# Mutations in an antibody Fv against a Lentibacillus YjcQ family protein

The target is a YjcQ family protein from Lentibacillus: MGFSRRKLRYSIIKEFDKGERPTHETFGVNQEDYVKFLRELQDDGYITGITFTKTSLLGRPRPTPLGEKYVDENSPLARSYRTAKELRDWIRL

Starting Fv, numbered sequentially along each chain: VH: EVQLVESGGGLVKPGGSLRLSCAASGYTFTYGRNHWVRQAPGKGLEWIGYIHLYSGSIHYNEKFKTRFTISVDKAKNSAYLQMNSLRAEDTAVYYCTRGERPGYYLVYWGQGTLVTVSS VL: DIQMTQSPSSLSASVGDRVTITCRASEDLELVLAWYQQKPGKVPKLLIYDASNLQTGVPSRFSGTGSGTDYTLTISSLQPEDVATYFCQQYDSDPDTFGQGTKLEIK

The two are predicted to dock like this:
Amino acid sequence: MGFSRRKLRYSIIKEFDKGERPTHETFGVNQEDYVKFLRELQDDGYITGITFTKTSLLGRPRPTPLGEKYVDENSPLARSYRTAKELRDWIRL
Amino acid sequence: EVQLVESGGGLVKPGGSLRLSCAASGYTFTYGRNHWVRQAPGKGLEWIGYIHLYSGSIHYNEKFKTRFTISVDKAKNSAYLQMNSLRAEDTAVYYCTRGERPGYYLVYWGQGTLVTVSS
Amino acid sequence: DIQMTQSPSSLSASVGDRVTITCRASEDLELVLAWYQQKPGKVPKLLIYDASNLQTGVPSRFSGTGSGTDYTLTISSLQPEDVATYFCQQYDSDPDTFGQGTKLEIK
């Protein structure tokens, strides 16, 4: 099952900016894909504050300036979501 | 200055295996994504997958996931594509490509290596 | 998978003509699209990324526009060296997918 990289990136950064601790279930993606995507987001410079262990994600994730810029540039495309299902449907292809 | 050179292509019979190599120069395999893309003779481009060099995560087009394996050897500044159970439809020029961090679009292309799968 | 459909499949034009090539995605991409040029016997070369950004070293006669599912590559004044096949690519979702190509010839 595919997902939009653009929409998932926006949603993750937005949740971290709000101080939330989402999981793969929040976005409707499998855990392996979610962890891979988070690693890439941090290494690409969109987010910071995660330590990846074999069994867990530690630390306090938050946007970088690049992540904040990305959210600002993509805000006109995203409307607030009322339910978790609406968010998952938007991300899913 | 950035160069990617593929090698290891050749003629192989159906069911066979080949290992393609991609040697990089003018650039160290530390950041960004290294992709494999193929082009059948006279046809379009087909994405095989990428490795995210810093994290080591690998993403495959599901079409190839069971038969093809992407890997990297950072010490040799090289990427590899192991292809197993080859079929006639795998006949193509195989390209090693690279984008710029953090992008996914493909900036640097090697010259390609031809794989021919024929009885 | 996101399907990419290019049109036309081929075209002939004269030196100096304005040429347009279109690419339609099966899903909304919102600018997550690139254009490539492949001259005969050569490897692909990136022209445009993120729908409208000109890659370094690409002549300014090339431009990209579009939004949503519909994107256009324009060559403002066709030159002899522009004989090539042109491909669009979406990179918003795995697997990355390419259009089938548009072969451009000179009359």

All structures and outcomes below are computed predictions, not measurements.

## Phenylalanine in place of VL Leu29, isoleucine in place of VL Val32

This candidate is predicted to perform far worse against the target than the starting design, which remains the running best. Both original CDR-L1 residues meet target Arg6, Leu29 through a backbone hydrogen bond and Val32 through packing. The mutant cannot be placed reliably on the target. Larger side chains may crowd the loop, but neither mutation is tested alone.

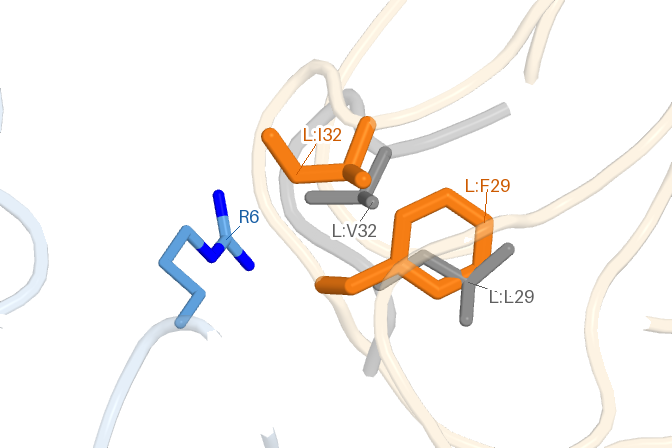
Phenylalanine in place of VL Leu29 and isoleucine in place of VL Val32 near target Arg6, with old side chains gray, new ones orange and target residues blue. Each close-up shows one of several predicted models, with close polar atoms joined by dashes; a bond that most other predictions lack is treated as absent in the text.

## Isoleucine in place of VH Tyr50, methionine in place of VH Ile58

The computed call on this CDR-H2 pair is far worse, and it is dropped. VH Tyr50 lies against target Glu40 and hydrogen-bonds to it, while the VH Ile58 backbone bonds to target Lys36. No dependable complex emerges for the mutant. Losing the tyrosine ring and hydroxyl is a plausible cause, although methionine may contribute.

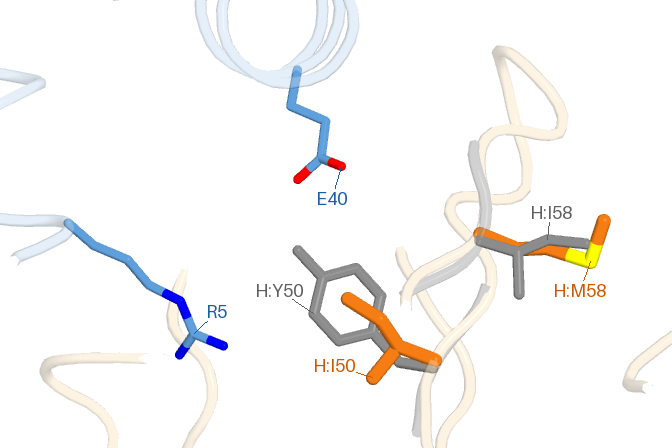
Isoleucine in place of VH Tyr50 and methionine in place of VH Ile58, overlaid on the earlier pose with target Arg5 and Glu40.

## Lysine in place of VH Arg33

With lysine in place, predicted binding falls, so arginine stays. In CDR-H1, Arg33 forms salt bridges with target Glu40 and Asp44, a helical turn apart. Lysine keeps the charge, yet its binding mode is uncertain, suggesting that arginine's broad guanidinium group is better at spanning these carboxylates.

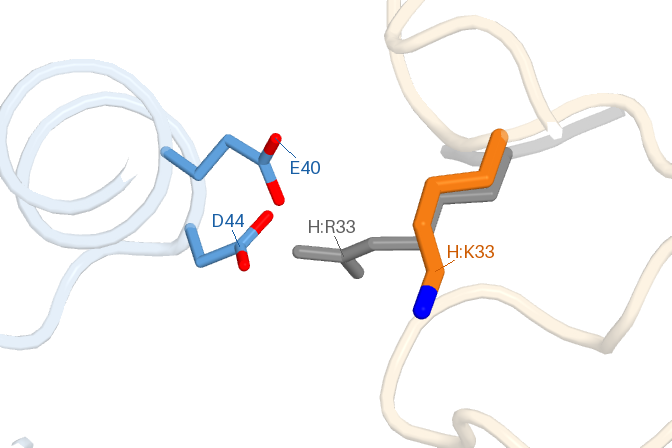
Lysine in place of VH Arg33, overlaid on the earlier pose with target Glu40 and Asp44.

## Serine in place of VH Arg33

Against the running best, serine loses heavily on predicted binding and is discarded. It has neither the charge nor the reach to reproduce the salt bridges to target Glu40 and Asp44, which probably explains why the Fv finds no settled position.

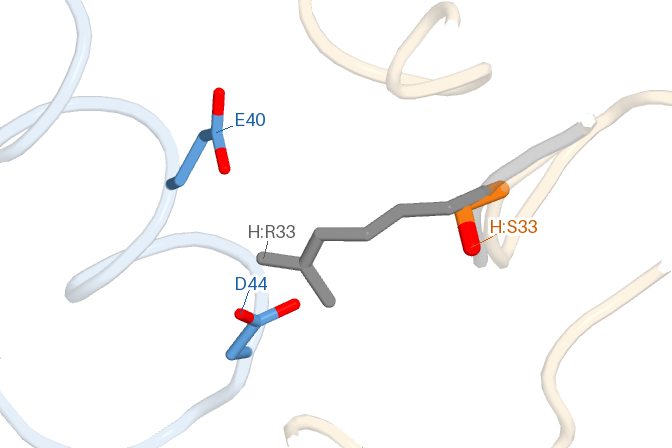
Serine in place of VH Arg33, superposed on the earlier pose with target Glu40 and Asp44.

## Lysine in place of VH Arg101, glutamate in place of VL Asp94

This form of the binder is predicted to grip the target much more tightly and becomes the running best. In CDR-H3, Lys101 keeps arginine's hydrogen bond to the target Asp43 backbone and adds packing against target Asp44. In CDR-L3, Glu94 preserves the salt bridge to target Arg5. Elsewhere, VH Ser57 loses its hydrogen bond to target Glu40. Both mutations conserve charge while altering shape, which may improve the fit, but their contributions cannot be separated.

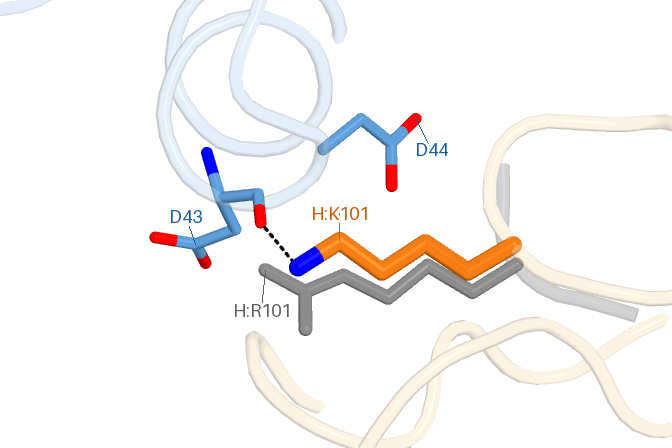
Lysine in place of VH Arg101, with target Asp43 and Asp44.

## Tryptophan in place of VH Tyr104, glutamine in place of VL Glu30

The takeaway is that modelled binding deteriorates sharply, and neither mutation is kept. VH Tyr104 rests against target Arg5, and VL Glu30 against target Arg6, whereas the candidate's contacts cannot be assigned with confidence. A bulkier ring, reduced negative charge beside these arginines, or both could be responsible.

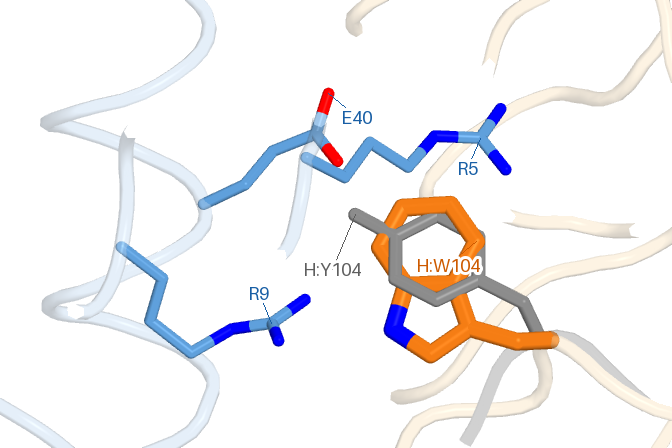
Tryptophan in place of VH Tyr104, overlaid on the earlier pose with target Arg5, Arg9 and Glu40.

## Tryptophan in place of VH Tyr50, asparagine in place of VL Asp28

This candidate is predicted to perform far worse than the running best and is set aside. Tryptophan lacks the hydroxyl that VH Tyr50 offers target Glu40. VL Asp28 holds target Arg6 by a backbone hydrogen bond and a salt bridge, and neutral asparagine cannot form the latter. Without a trustworthy mutant complex, either change remains a possible cause.

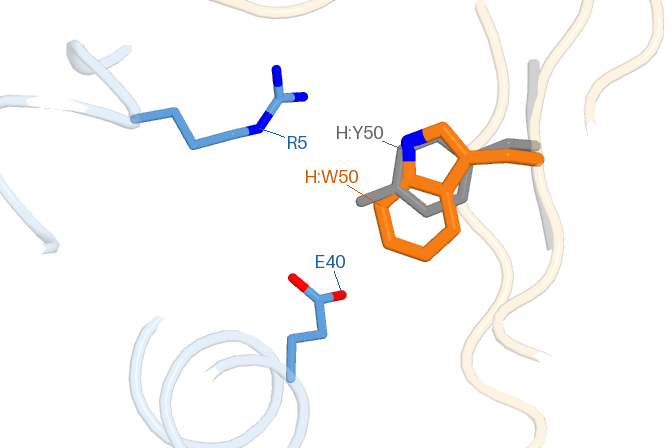
Tryptophan in place of VH Tyr50, with target Arg5 and Glu40.

## Serine in place of VL Leu29

The computed call is no clear difference, and leucine stays. Ser29 loses the backbone hydrogen bond to target Arg6 and makes no lasting contact. That arginine also loses its hydrogen bond and salt bridge with VL Asp28 and its packing with VL Asp92. These particular contacts therefore appear dispensable.

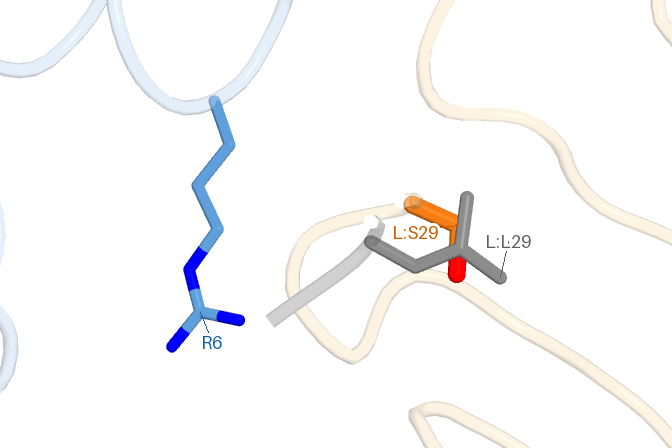
Serine in place of VL Leu29, with target Arg6.

## Asparagine in place of VH Arg33

With asparagine in place, predicted binding falls steeply, and the running best stands. The short, neutral side chain makes no consistent target contact, forfeiting the salt bridges to Glu40 and Asp44. VH His52 shifts its packing from target Asp43 to Asp44, and VL Glu30 gains contacts with target Arg6 and Lys7, apparently without compensating. Together with lysine and serine, this suggests that both charge and shape matter here.

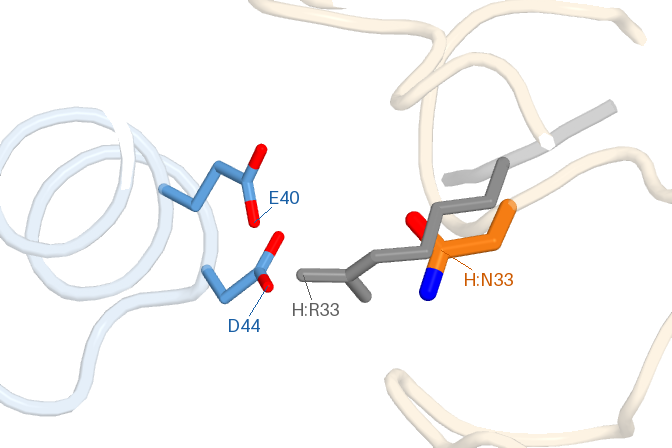
Asparagine in place of VH Arg33, with target Glu40 and Asp44.

## Alanine in place of VL Glu30

Against the running best, alanine likely ties on predicted binding and is not adopted. Glutamate's packing against target Arg6 gives way to a backbone hydrogen bond with the same residue. Meanwhile, VL Asp28 loses its bonds to target Arg6, and VH Ser57 its packing with target Lys36. The glutamate side chain seems to contribute little overall.

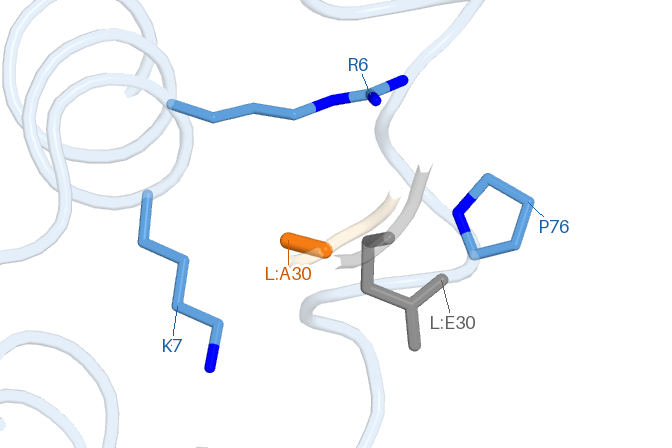
Alanine in place of VL Glu30, with target Arg6, Lys7 and Pro76.

## Proline in place of VL Leu29, tyrosine in place of VL Asp92

This form is expected to grip the target far less tightly and is rejected. VL Asp92 hydrogen-bonds to target Ser4 and the backbone of target Arg5 and Arg6, and forms a salt bridge with Arg6, which the VL Leu29 backbone also engages. The mutant has no convincing docked arrangement. Bulky, neutral tyrosine probably disrupts the aspartate's network, although proline could also distort CDR-L1.

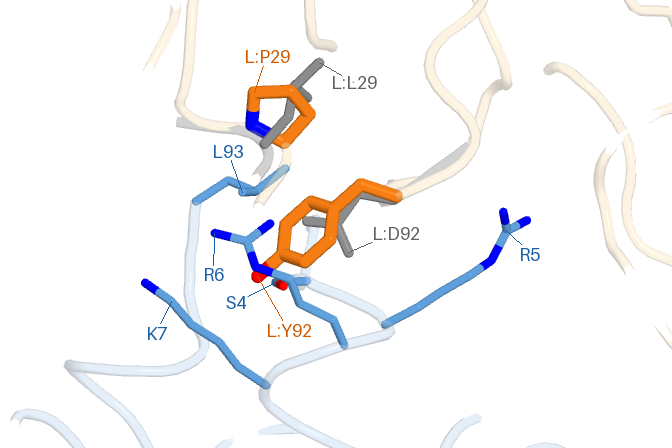
Tyrosine in place of VL Asp92 and proline in place of VL Leu29, overlaid on the earlier pose with target Ser4, Arg5, Arg6, Lys7 and Leu93.

## Arginine in place of VH His52, serine in place of VL Tyr91

For this pair, modelled binding deteriorates greatly, leaving the running best unchanged. VH His52 sits against target Glu40 and Asp43, and the VL Tyr91 backbone bonds to target Arg5. The candidate's placement is unresolved. Arginine may be too long despite its complementary charge, or removing the tyrosine ring may unsettle CDR-L3.

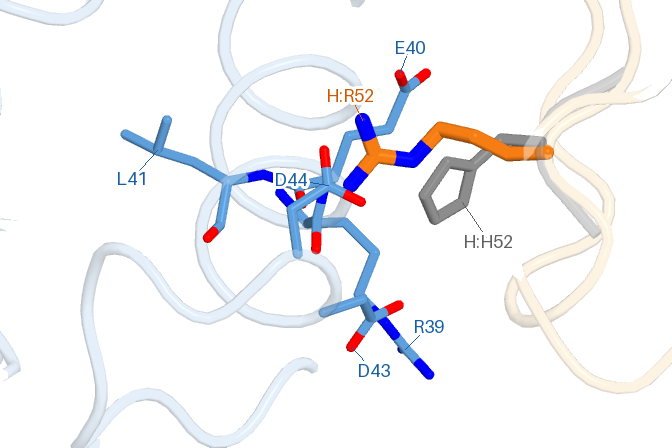
Arginine in place of VH His52, superposed on the earlier pose with target Arg39, Glu40, Leu41, Asp43 and Asp44.

## Glycine in place of VH Pro102

The glycine candidate is predicted to perform better than the running best and replaces it. Proline's packing against target Asp44 and Tyr46 is exchanged for a backbone hydrogen bond to target Arg9, perhaps because glycine frees CDR-H3 to adjust. VL Glu30 gains a backbone bond to target Arg6 and packing with target Lys7. The improvement comes even though VL Asp28 loses its bonds to target Arg6 and VH Arg33 now lies near the like-charged target Arg9.

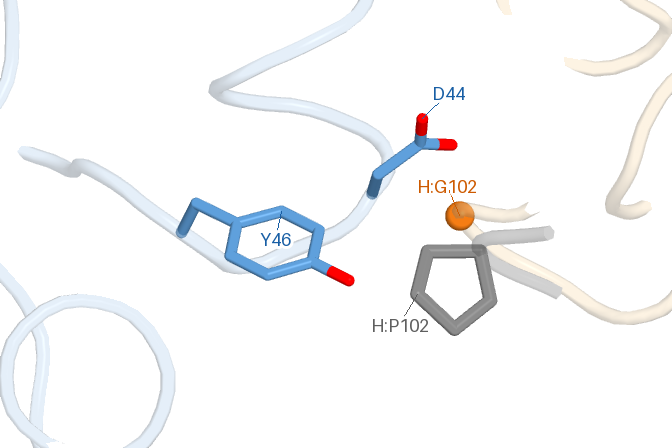
Glycine in place of VH Pro102, with target Asp44 and Tyr46.

## Proline in place of VH Tyr54, isoleucine in place of VH Ser57

The computed call is better, and both CDR-H2 mutations are carried forward. Pro54 lies against target Asp43, as tyrosine does. Where Ser57 touches target Lys36 and Glu40, Ile57 meets Lys36 and Arg39, while VH Ile58 loses its backbone bond to target Lys36. Isoleucine may suit the aliphatic stems of these basic residues, and proline may stiffen the loop, but neither effect is isolated.

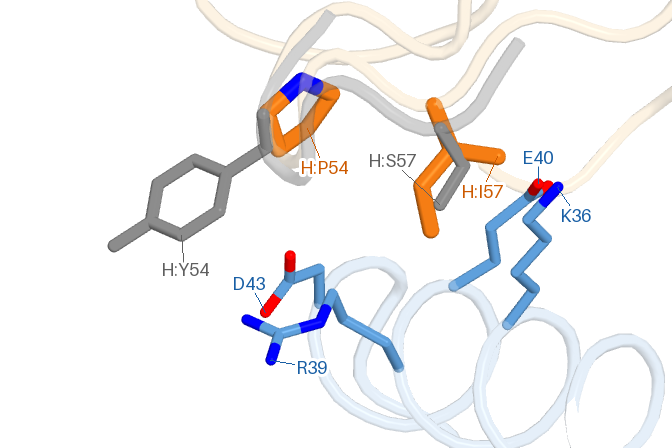
Isoleucine in place of VH Ser57 and proline in place of VH Tyr54, with target Lys36, Arg39, Glu40 and Asp43.

## Threonine in place of VH Ile58, phenylalanine in place of VH Leu106

With these mutations in place, predicted binding falls, and neither is retained. Neither position consistently touches the target before or after, so the contacts do not explain the loss.

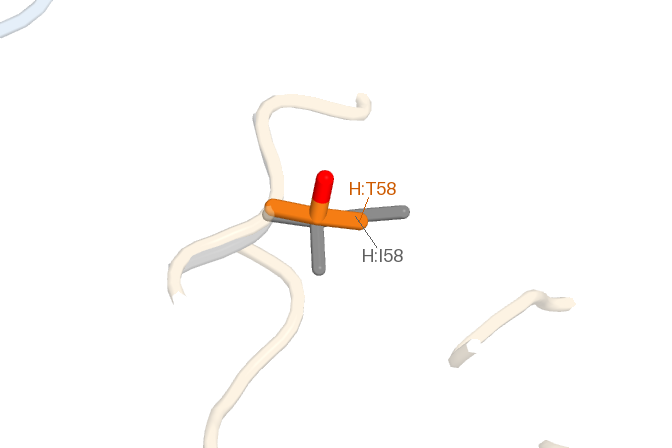
Threonine in place of VH Ile58, with no target residue near enough to be drawn.

## The final design and what the predictions favor

The overall best design: VH: EVQLVESGGGLVKPGGSLRLSCAASGYTFTYGRNHWVRQAPGKGLEWIGYIHLPSGIIHYNEKFKTRFTISVDKAKNSAYLQMNSLRAEDTAVYYCTRGEKGGYYLVYWGQGTLVTVSS VL: DIQMTQSPSSLSASVGDRVTITCRASEDLELVLAWYQQKPGKVPKLLIYDASNLQTGVPSRFSGTGSGTDYTLTISSLQPEDVATYFCQQYDSEPDTFGQGTKLEIK

It carries Pro54, Ile57, Lys101 and Gly102 in VH and Glu94 in VL. It is predicted to bind far better than the start, with a confidently modelled interface.

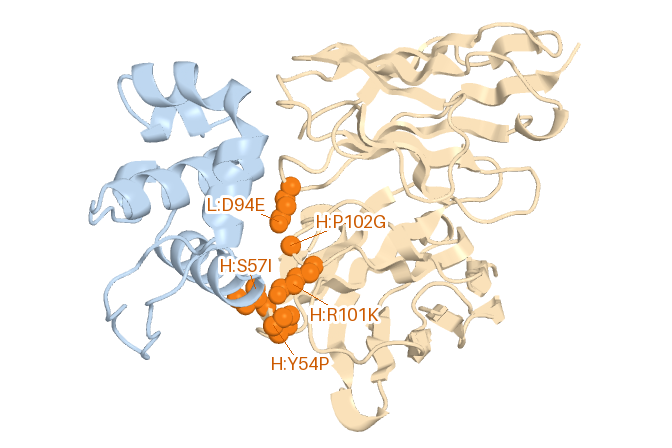
The final complex, with the target pale blue, the binder pale orange and side chains that differ from the start as orange spheres.

The predictions favor a binder that complements oppositely charged patches. At target Glu40 and Asp44, they favor arginine at VH 33, supported by hydrogen-bonding rings at VH Tyr50, His52 and His59. At target Ser4, Arg5 and Arg6, they favor acidic residues: VL Asp92 engages the serine and nearby backbone, VL Glu94 and Asp96 pair with Arg5, and VL Asp50 pairs with Arg6. VH Tyr104 adds aromatic packing against target Arg5.

Around these anchors, the predictions favor glycine at VH 102, VH Lys101 together with VL Glu94, and the nonpolar pair VH Pro54 and Ile57. Serine at VL 29 and alanine at VL 30 are each tolerated. The clearest change to avoid is replacing VH Arg33, even with lysine. Replacing VH Tyr50 or enlarging VH His52, VH Tyr104, VL Val32 or VL Asp92 also looks unfavorable, although that evidence comes only from paired mutations.